User: The target is a JAB1/MPN/MOV34 metalloenzyme domain-containing protein from Cyanobacteriota.

Target sequence: MLYLTSPHLAMLRHHAAQTYPEECCGLLLGTLGGDRKQCHEILPTANAWVPPEEGDRTAALGLDPGYPGPTPNHRNPSRRDRFAIDPRDLLQAQRDGRHRKLVIIGIYHSHPDHPAQPSERDRVAAWPHYSYLILSVSQGNTVDYRSWSLNDRHQFQSEAVIVTPDQGHGL

Starting minibinder: QPDLSPEEFLESFETAKEEIVELFEKGDDEDIYEAGVDILKSVFNAEEIIPFFDILPQNVPLDKAYKLKQAYLRRQ

Structure prediction before any mutation:
């Protein structure tokens, strides 16, 4: 189960709205206990996705048939349907987390004008034990959000999201 | 392996990616992916391997990235 606070959800909605119509992305830092993933911090990251360079050696390997370089029938990918987290942001978060006794518990991203369901690309990129929180954004507004985690067969399963109020310190 | 700085990671990523692309040019059998895992374990520690696989699908075909990741996970 993924546990967020109401302020965490507000930060996620804000980031997704500001990045629309592109995909936003970022990291969930927190703690693990049994089947519980408790988010302590939302870390927004820039969408660092870039198109492959023309003439890149990887083009000769037969890139994903849906995304080879310029072809008459090829859908052009963009940050509207792709995201990437800069590996430097991820490394920095891992290092800062070690000092603060936090770990990366998941990754979030938005789907502008599409359901909060993972793609095949999301599945291939996914790590065991991470939560994959997806926000569906319509016209700049988050209309749905869902969390997914991999099972032992590297297939996504739905994960419950529990949103709690900010605990405050009114003592 | 000592921790790579963020900039050292990017340099090591480009070098490792080029070596892995050369392997993929030789074929698609298990030996190719096992050799790729050997390269990755020689270059990256357990924390650094995560960002490597997060960006790899931008640089190689999705099915090859998946096969390499699965070979890596089997050898943990």
């Amino acid at each position: 189960m993924l546990y967020l606070t109401s302020p965490h959800l507000a930060m996620l909605r804000h980031h997704a709205a500001q990045t629309y119509p592109e995909e936003c992305c970022g990291l969930l830092l927190g703690t693990l206990g049994g089947d519980r993933k408790q988010c302590h911090e939302i870390l927004p990251t820039a969408n660092a996705w870039v198109p492959p360079e023309e003439g890149d050696r990887t083009a000769a390997l037969g890139l994903d048939p849906g995304y080879p370089g310029p072809t008459p029938n090829h859908r052009n990918p963009s940050r509207r349907d792709r995201f990437a987290i800069d590996p430097r942001d991820l490394l920095q978060a891992q290092r800062d987390g070690r000092h603060r006794k936090l770990v990366i518990i998941g990754i979030y991203h938005s789907h502008p004008d599409h359901p909060a369901q993972p793609s095949e690309r999301d599945r291939v990129a996914a790590w065991p034990h991470y939560s994959y929180l997806i926000l569906s954004v319509s016209q700049g507004n988050t209309v749905d959000y869902r969390s997914w985690s991999l099972n032992d067969r590297h297939q996504f399963q739905s994960e419950a999201v529990i949103v709690t109020p900010d605990q405050g310190h009114g003592l | 392996q000592p921790d790579l700085s963020p900039e050292e990671f990017l340099e090591s990523f480009e070098t490792a990616k080029e070596e892995i692309v050369e392997l993929f040019e030789k074929g698609d059998d298990e030996d190719i992916y096992e050799a790729g895992v050997d390269i990755l374990k020689s270059v990256f520690n357990a924390e650094e391997i995560i960002p490597f696989f997060d960006i790899l699908p931008q640089n190689v075909p999705l099915d090859k990235a998946y096969k390499l990741k699965q070979a890596y996970l089997r050898r943990q």

Model: All structures and binding effects here are computed predictions, not measurements.

User: Binder Ser5 grazes target Arg95, and Ile50 rests on target Leu90 and Trp127. True or false: Ser5→Trp/Ile50→Val would favor binding.

Model: False; predicted binding is far weaker, so the starting design remains the baseline. No reliable pose emerges to show which mutation is responsible.

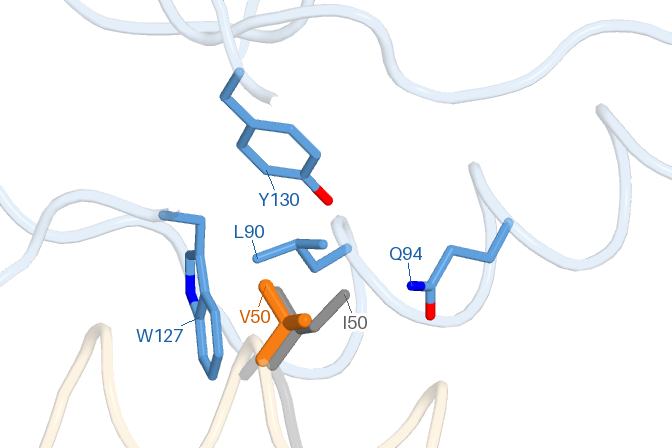
Ile50→Val near target Leu90 and Trp127, with the old side chain gray, the new one orange and target residues blue. Dashes in these pictures mark polar contacts in a single prediction; the text counts only contacts that most of the models share.

User: Pro6, in the binder's first helix, touches target Arg88. Is the binder worse after Pro6→Ile?

Model: No, it is predicted to bind better and becomes the baseline. Ile6 keeps target Arg88 and reaches Leu91 in a shifted pose. That hydrophobic contact may outweigh losing binder Glu7's salt bridge.

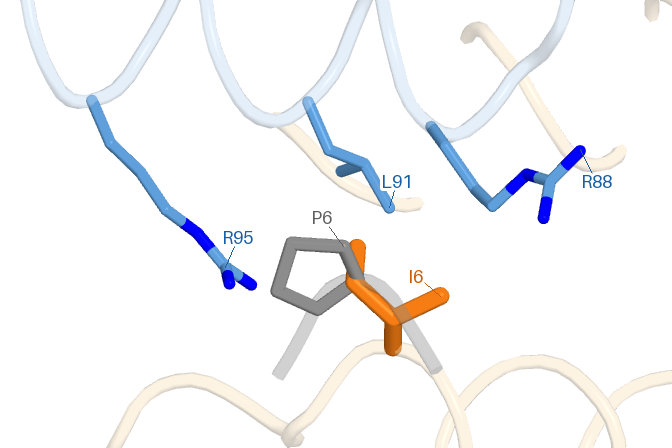
Pro6→Ile beside target Arg88, Leu91 and Arg95.

User: Binder Glu48 pairs with target Arg95, and Leu62 meets target Val124. How would binding shift with Glu48→Leu/Leu62→Phe?

Model: It is expected to weaken sharply. Leu48 finds target Leu91 and Phe62 adds target Tyr67, but this packing apparently cannot replace the salt bridge. Either mutation could contribute.

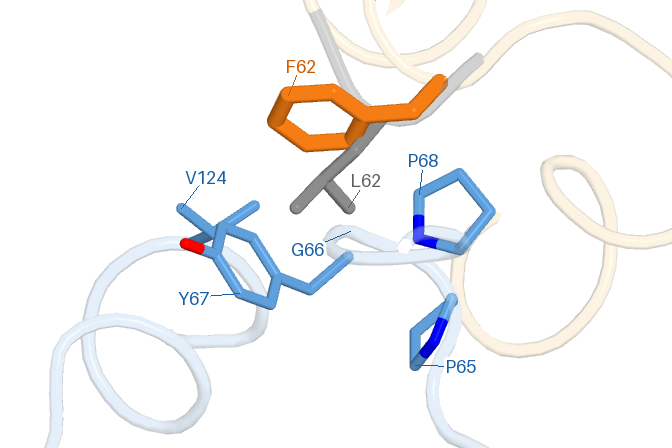
Leu62→Phe near target Tyr67 and Val124.

User: Binder Gln58 hydrogen-bonds to target Gly62's backbone, and Leu73 lies against target Trp127 and Pro128. What does Gln58→Thr/Leu73→Val do to affinity?

Model: It greatly reduces predicted affinity. The pose moves, Thr58 only brushes target Trp49 and Arg121, and Val73 has no lasting contact. The shorter side chains may lack the reach.

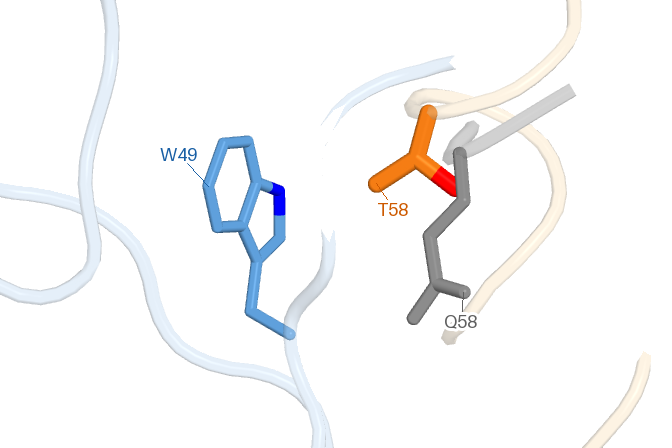
Gln58→Thr near target Trp49, with the old binder overlaid on the new pose.

User: Binder Phe9 touches target Leu91, Glu47 engages target Gln94 and Arg98, and Ile50 meets target Leu90 and Trp127. Before I order Phe9→Tyr/Glu47→Gly/Ile50→Arg, does it hurt binding?

Model: Yes, modelled binding suffers badly. In a shifted pose, Tyr9 keeps its contact and Arg50 trades target Leu90 for a hydrogen bond to Tyr130. Gly47 retains only a backbone bond to target Gln94, so the lost salt bridge to Arg98 is one plausible cost.

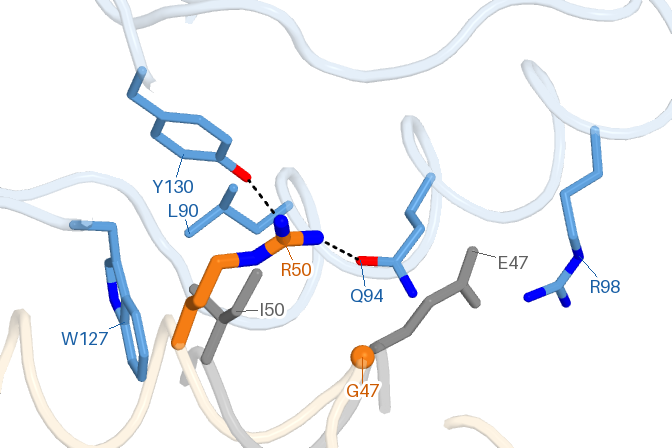
Glu47→Gly/Ile50→Arg among target Gln94, Arg98, Trp127 and Tyr130.

User: Binder Tyr66 hydrogen-bonds to target Arg123 and contacts Val124 and His154, while Glu47 still engages target Gln94 and Arg98. True or false: Glu47→Met/Tyr66→Thr would favor binding.

Model: False; it is predicted to strongly disfavor binding. The pose changes, Met47 disengages and Thr66 hardly reaches the old partners. Losing polar contacts at both sites probably matters.

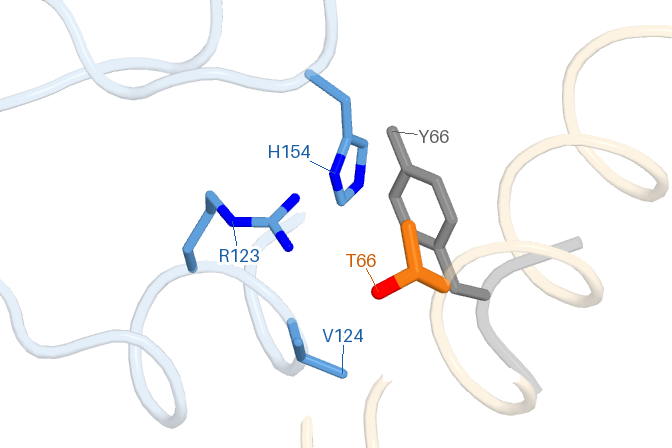
Tyr66→Thr beside target Arg123, Val124 and His154.

User: Binder Asn59 has no stable contact, and Tyr66 sits against target Arg123, Val124 and His154. Is the binder worse after Asn59→Glu/Tyr66→Glu?

Model: No, this candidate is predicted to bind far better and becomes the baseline. Glu66 forms a salt bridge with target Arg123, despite the target's like-charged Glu120 nearby, while Glu59 grazes target Thr58. The pose shifts, bringing the binder's first helix against target Pro87 and Arg88. The bridge and packing may explain the gain, though neither mutation is isolated.

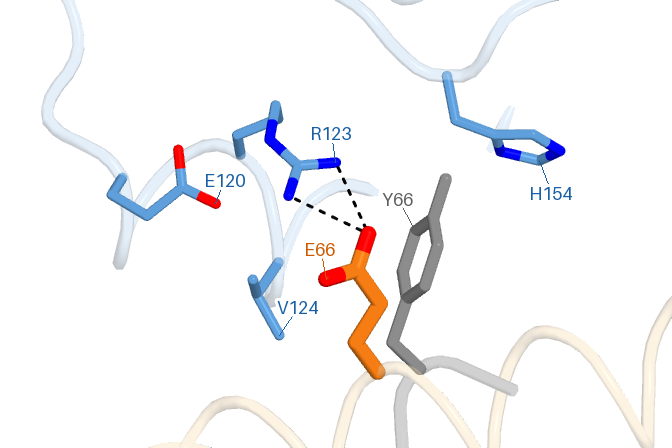
Tyr66→Glu near target Glu120, Arg123 and Val124.

User: Binder Phe53 leans on target Trp127. How would binding shift with Phe53→Tyr?

Model: It is expected to weaken greatly. Tyr53 leaves target Trp127 and only skims Ala125, suggesting that a hydroxyl fits this hydrophobic spot poorly.

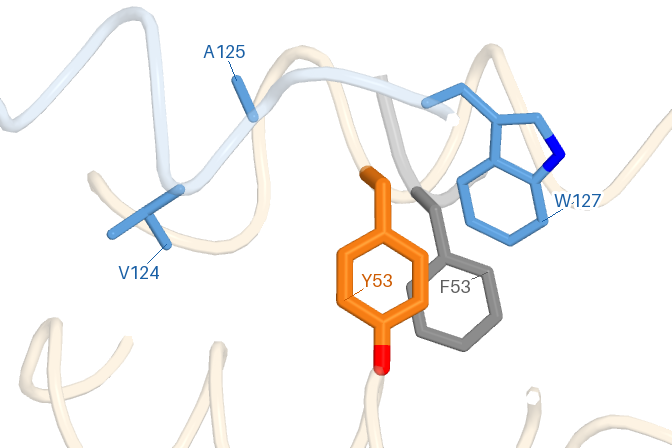
Phe53→Tyr beside target Ala125 and Trp127.

User: Binder Phe13 rests on target Pro87. What does Phe13→Tyr do to affinity?

Model: It cuts predicted affinity sharply. Tyr13 loses that contact, and binder Glu48 loses its bridge to target Arg95. The more polar ring may unsettle how the first helix sits.

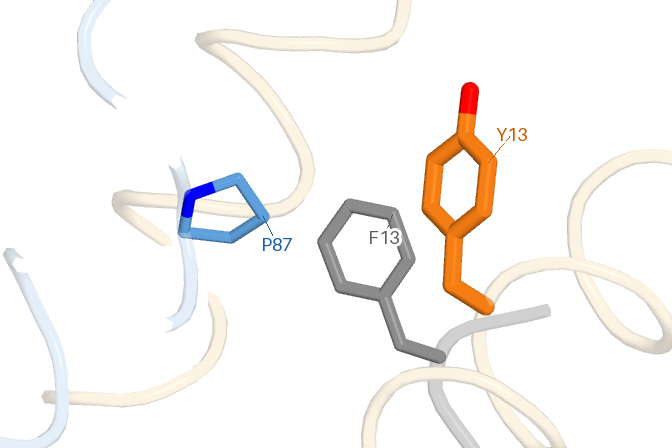
Phe13→Tyr near target Pro87.

User: Binder Ser5 skims target Arg95, with Phe13 still on target Pro87. Before Ser5→Thr/Phe13→Tyr goes on the order sheet, does it hurt binding?

Model: Yes, predicted binding suffers. Thr5 stays peripheral and Tyr13 again loses its partner. The drop is smaller than with Phe13→Tyr alone, but Thr5's contact doesn't explain why.

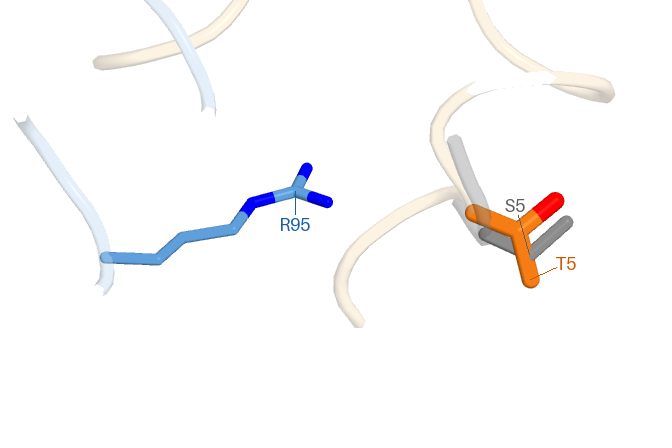
Ser5→Thr beside target Arg95.

User: Binder Ile49 contacts target Trp127, and Glu59 grazes target Thr58. True or false: Ile49→Leu/Glu59→Asp would favor binding.

Model: False; computed binding is much weaker. Leu49 scarcely reaches target Trp127, and Asp59 brushes target Arg57. These conservative changes shift the pose, and lost first-helix packing against target Pro87 and Arg88 may be the price.

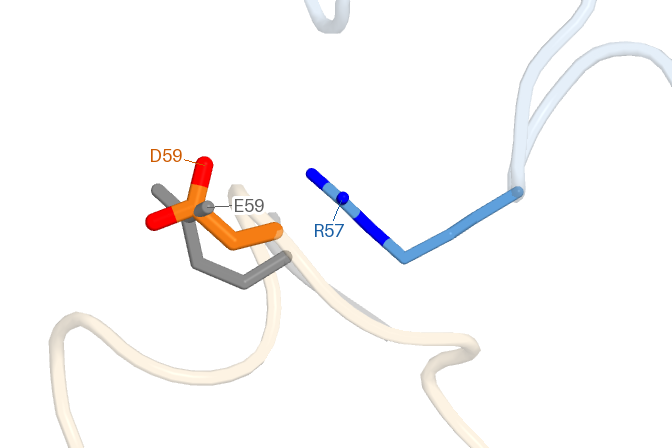
Glu59→Asp near target Arg57, with the old binder overlaid on the new pose.

User: Binder Glu18 has no regular partner, Pro51 touches target Pro87 and Leu90, and Asp54 also meets Leu90. Is the binder worse after Glu18→Lys/Pro51→Val/Asp54→Asn?

Model: No, it is predicted to bind better, and all three mutations join the baseline. Val51 adds target Leu91, Asn54 keeps target Leu90, and Lys18 stays unengaged. Binder Asp3 gains a bridge to target Arg95, though some first-helix packing goes. Valine may cover the hydrophobic patch better, but cannot take sole credit.

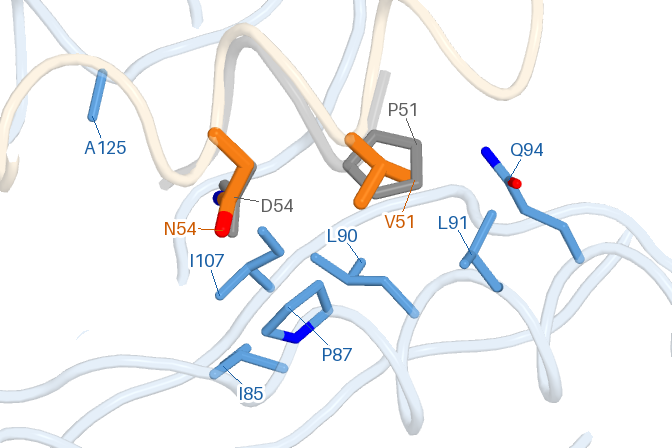
Pro51→Val/Asp54→Asn against target Pro87, Leu90 and Leu91.

User: Binder Ser5 brushes target Arg95, which pairs with binder Glu48. How would binding shift with Ser5→Asp/Glu48→Gly?

Model: It is expected to weaken. Neither new residue holds a contact, and binder Asp3 also loses its bridge to target Arg95. An acid at position 5 apparently cannot stand in for Glu48.

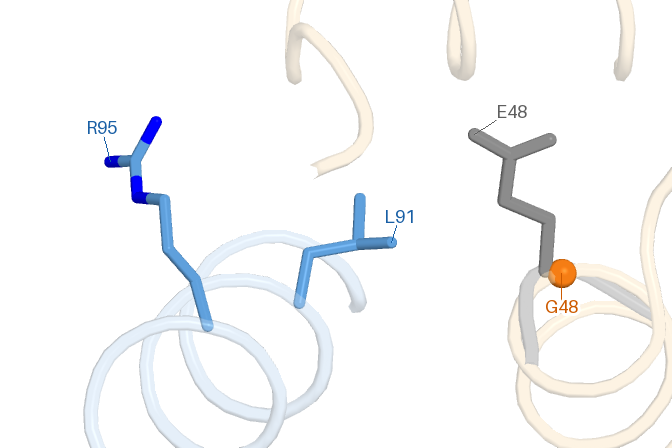
Glu48→Gly near target Leu91 and Arg95.

User: Binder Ile6 touches target Arg88, Glu59 is now unengaged, and Leu73 meets target Trp127 and Pro128. What does Ile6→Pro/Glu59→Val/Leu73→Arg do to affinity?

Model: It reduces predicted affinity. Pro6 keeps its partner and Val59 grazes target Leu61. Arg73 trades target Trp127 for His154, which loses its hydrogen bond with binder Gln70. That exchange and undoing Pro6→Ile may both hurt.

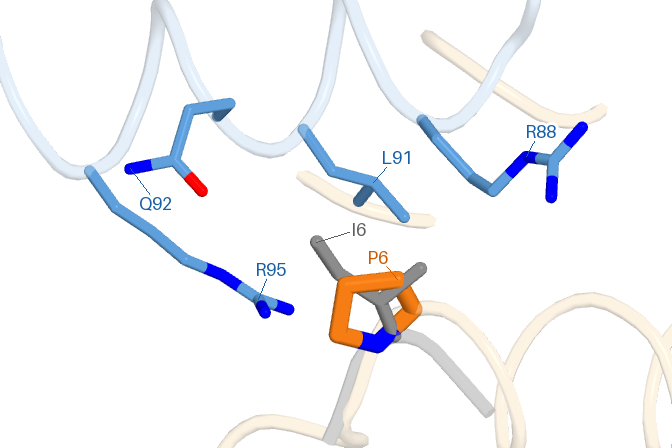
Ile6→Pro beside target Arg88 and Leu91.

User: Binder Glu59 has no lasting contact. Before I order Glu59→Leu, does it hurt binding?

Model: No, it is predicted to be essentially neutral, and the baseline keeps Glu59. Leu59 is equally unengaged, hinting that the earlier gain owes more to Glu66.

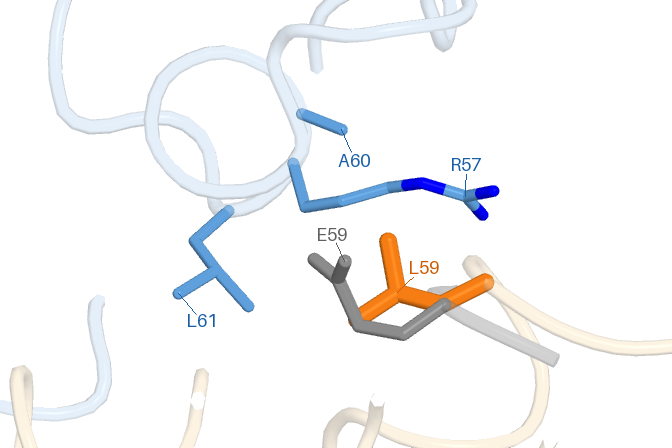
Glu59→Leu near target Arg57, Ala60 and Leu61.

User: Binder Val21 lacks a stable contact, while loop residue Pro61 rests on target Leu63. True or false: Val21→Leu/Pro61→Gly would favor binding.

Model: False; modelled binding weakens. Leu21 adds no contact, and Gly61 only skims target Thr58. Glycine removes the proline ring's packing and may loosen the loop.

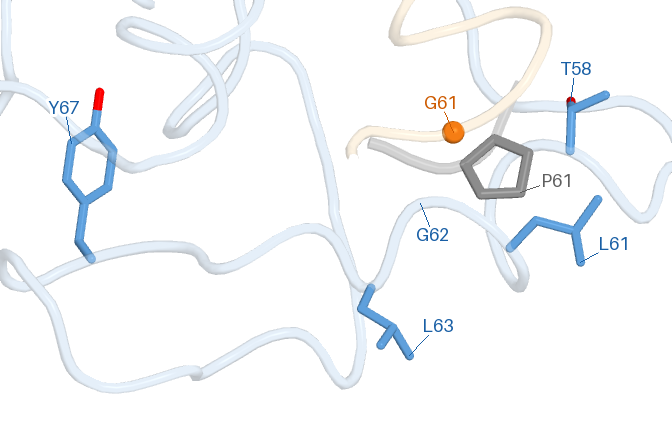
Pro61→Gly near target Thr58 and Leu63.

User: Binder Ile6 and Pro61 touch target Arg88 and Leu63, respectively. Is the binder worse after Ile6→Trp/Pro61→Val?

Model: Yes, it is predicted to bind worse. Trp6 spreads over target Pro87, Arg88 and Leu91, but the pose moves, Val61 disengages, and binder Phe9, Leu10 and Pro57 lose packing. Tryptophan's bulk, the missing proline or both could be responsible.

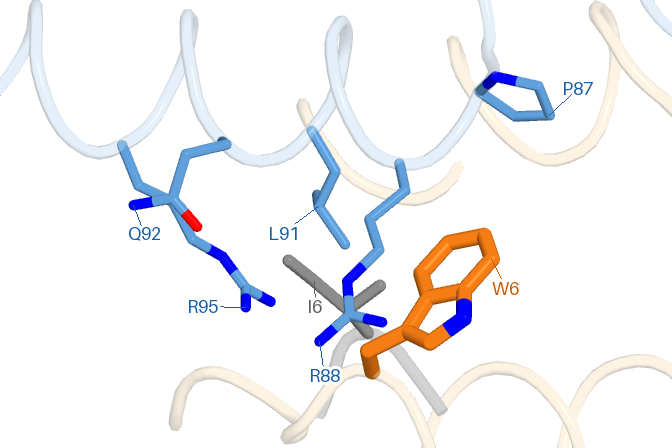
Ile6→Trp against target Pro87, Arg88 and Leu91.

User: Which design is best overall?

Model: The one carrying Pro6→Ile/Glu18→Lys/Pro51→Val/Asp54→Asn/Asn59→Glu/Tyr66→Glu. It is predicted to bind far better than the start, with a confidently modelled interface.

Final sequence: QPDLSIEEFLESFETAKKEIVELFEKGDDEDIYEAGVDILKSVFNAEEIIVFFNILPQEVPLDKAEKLKQAYLRRQ

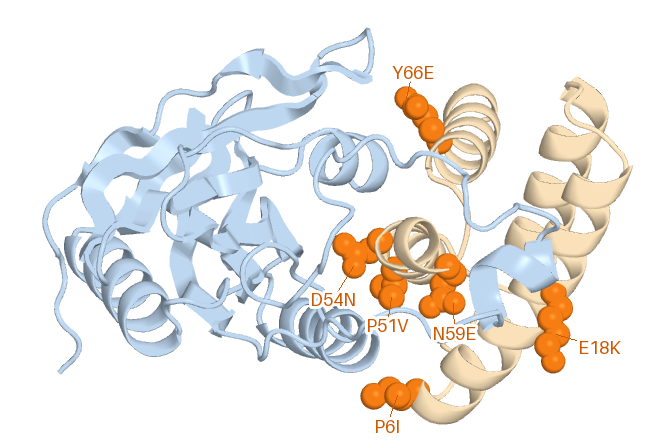
The final complex, with the target pale blue, the binder pale orange and changed side chains as orange spheres.

User: What does this target want from a binder?

Model: The predictions favor hydrophobic cover on two patches. Binder Ile6, Phe9, Leu10, Val51 and Ile55 cover the target helix around Pro87, Leu90 and Leu91, while binder Ile50, Phe53, Tyr72 and Leu73 surround target Trp127.

They also favor acids facing the target's arginines: binder Asp3, Glu47 and Glu48 for Arg95 and Arg98, and binder Glu66 for Arg123. Binder Lys69 and Gln70 add hydrogen bonds around target His154, and binder Pro61 seems worth keeping against target Leu63. Position 59 accepts glutamate or leucine.

They disfavor tyrosine at binder positions 13 and 53. Less certainly, because those candidates combine mutations, they disfavor removing the acids at 47 and 48 or replacing Ile50, Pro61 or Leu73.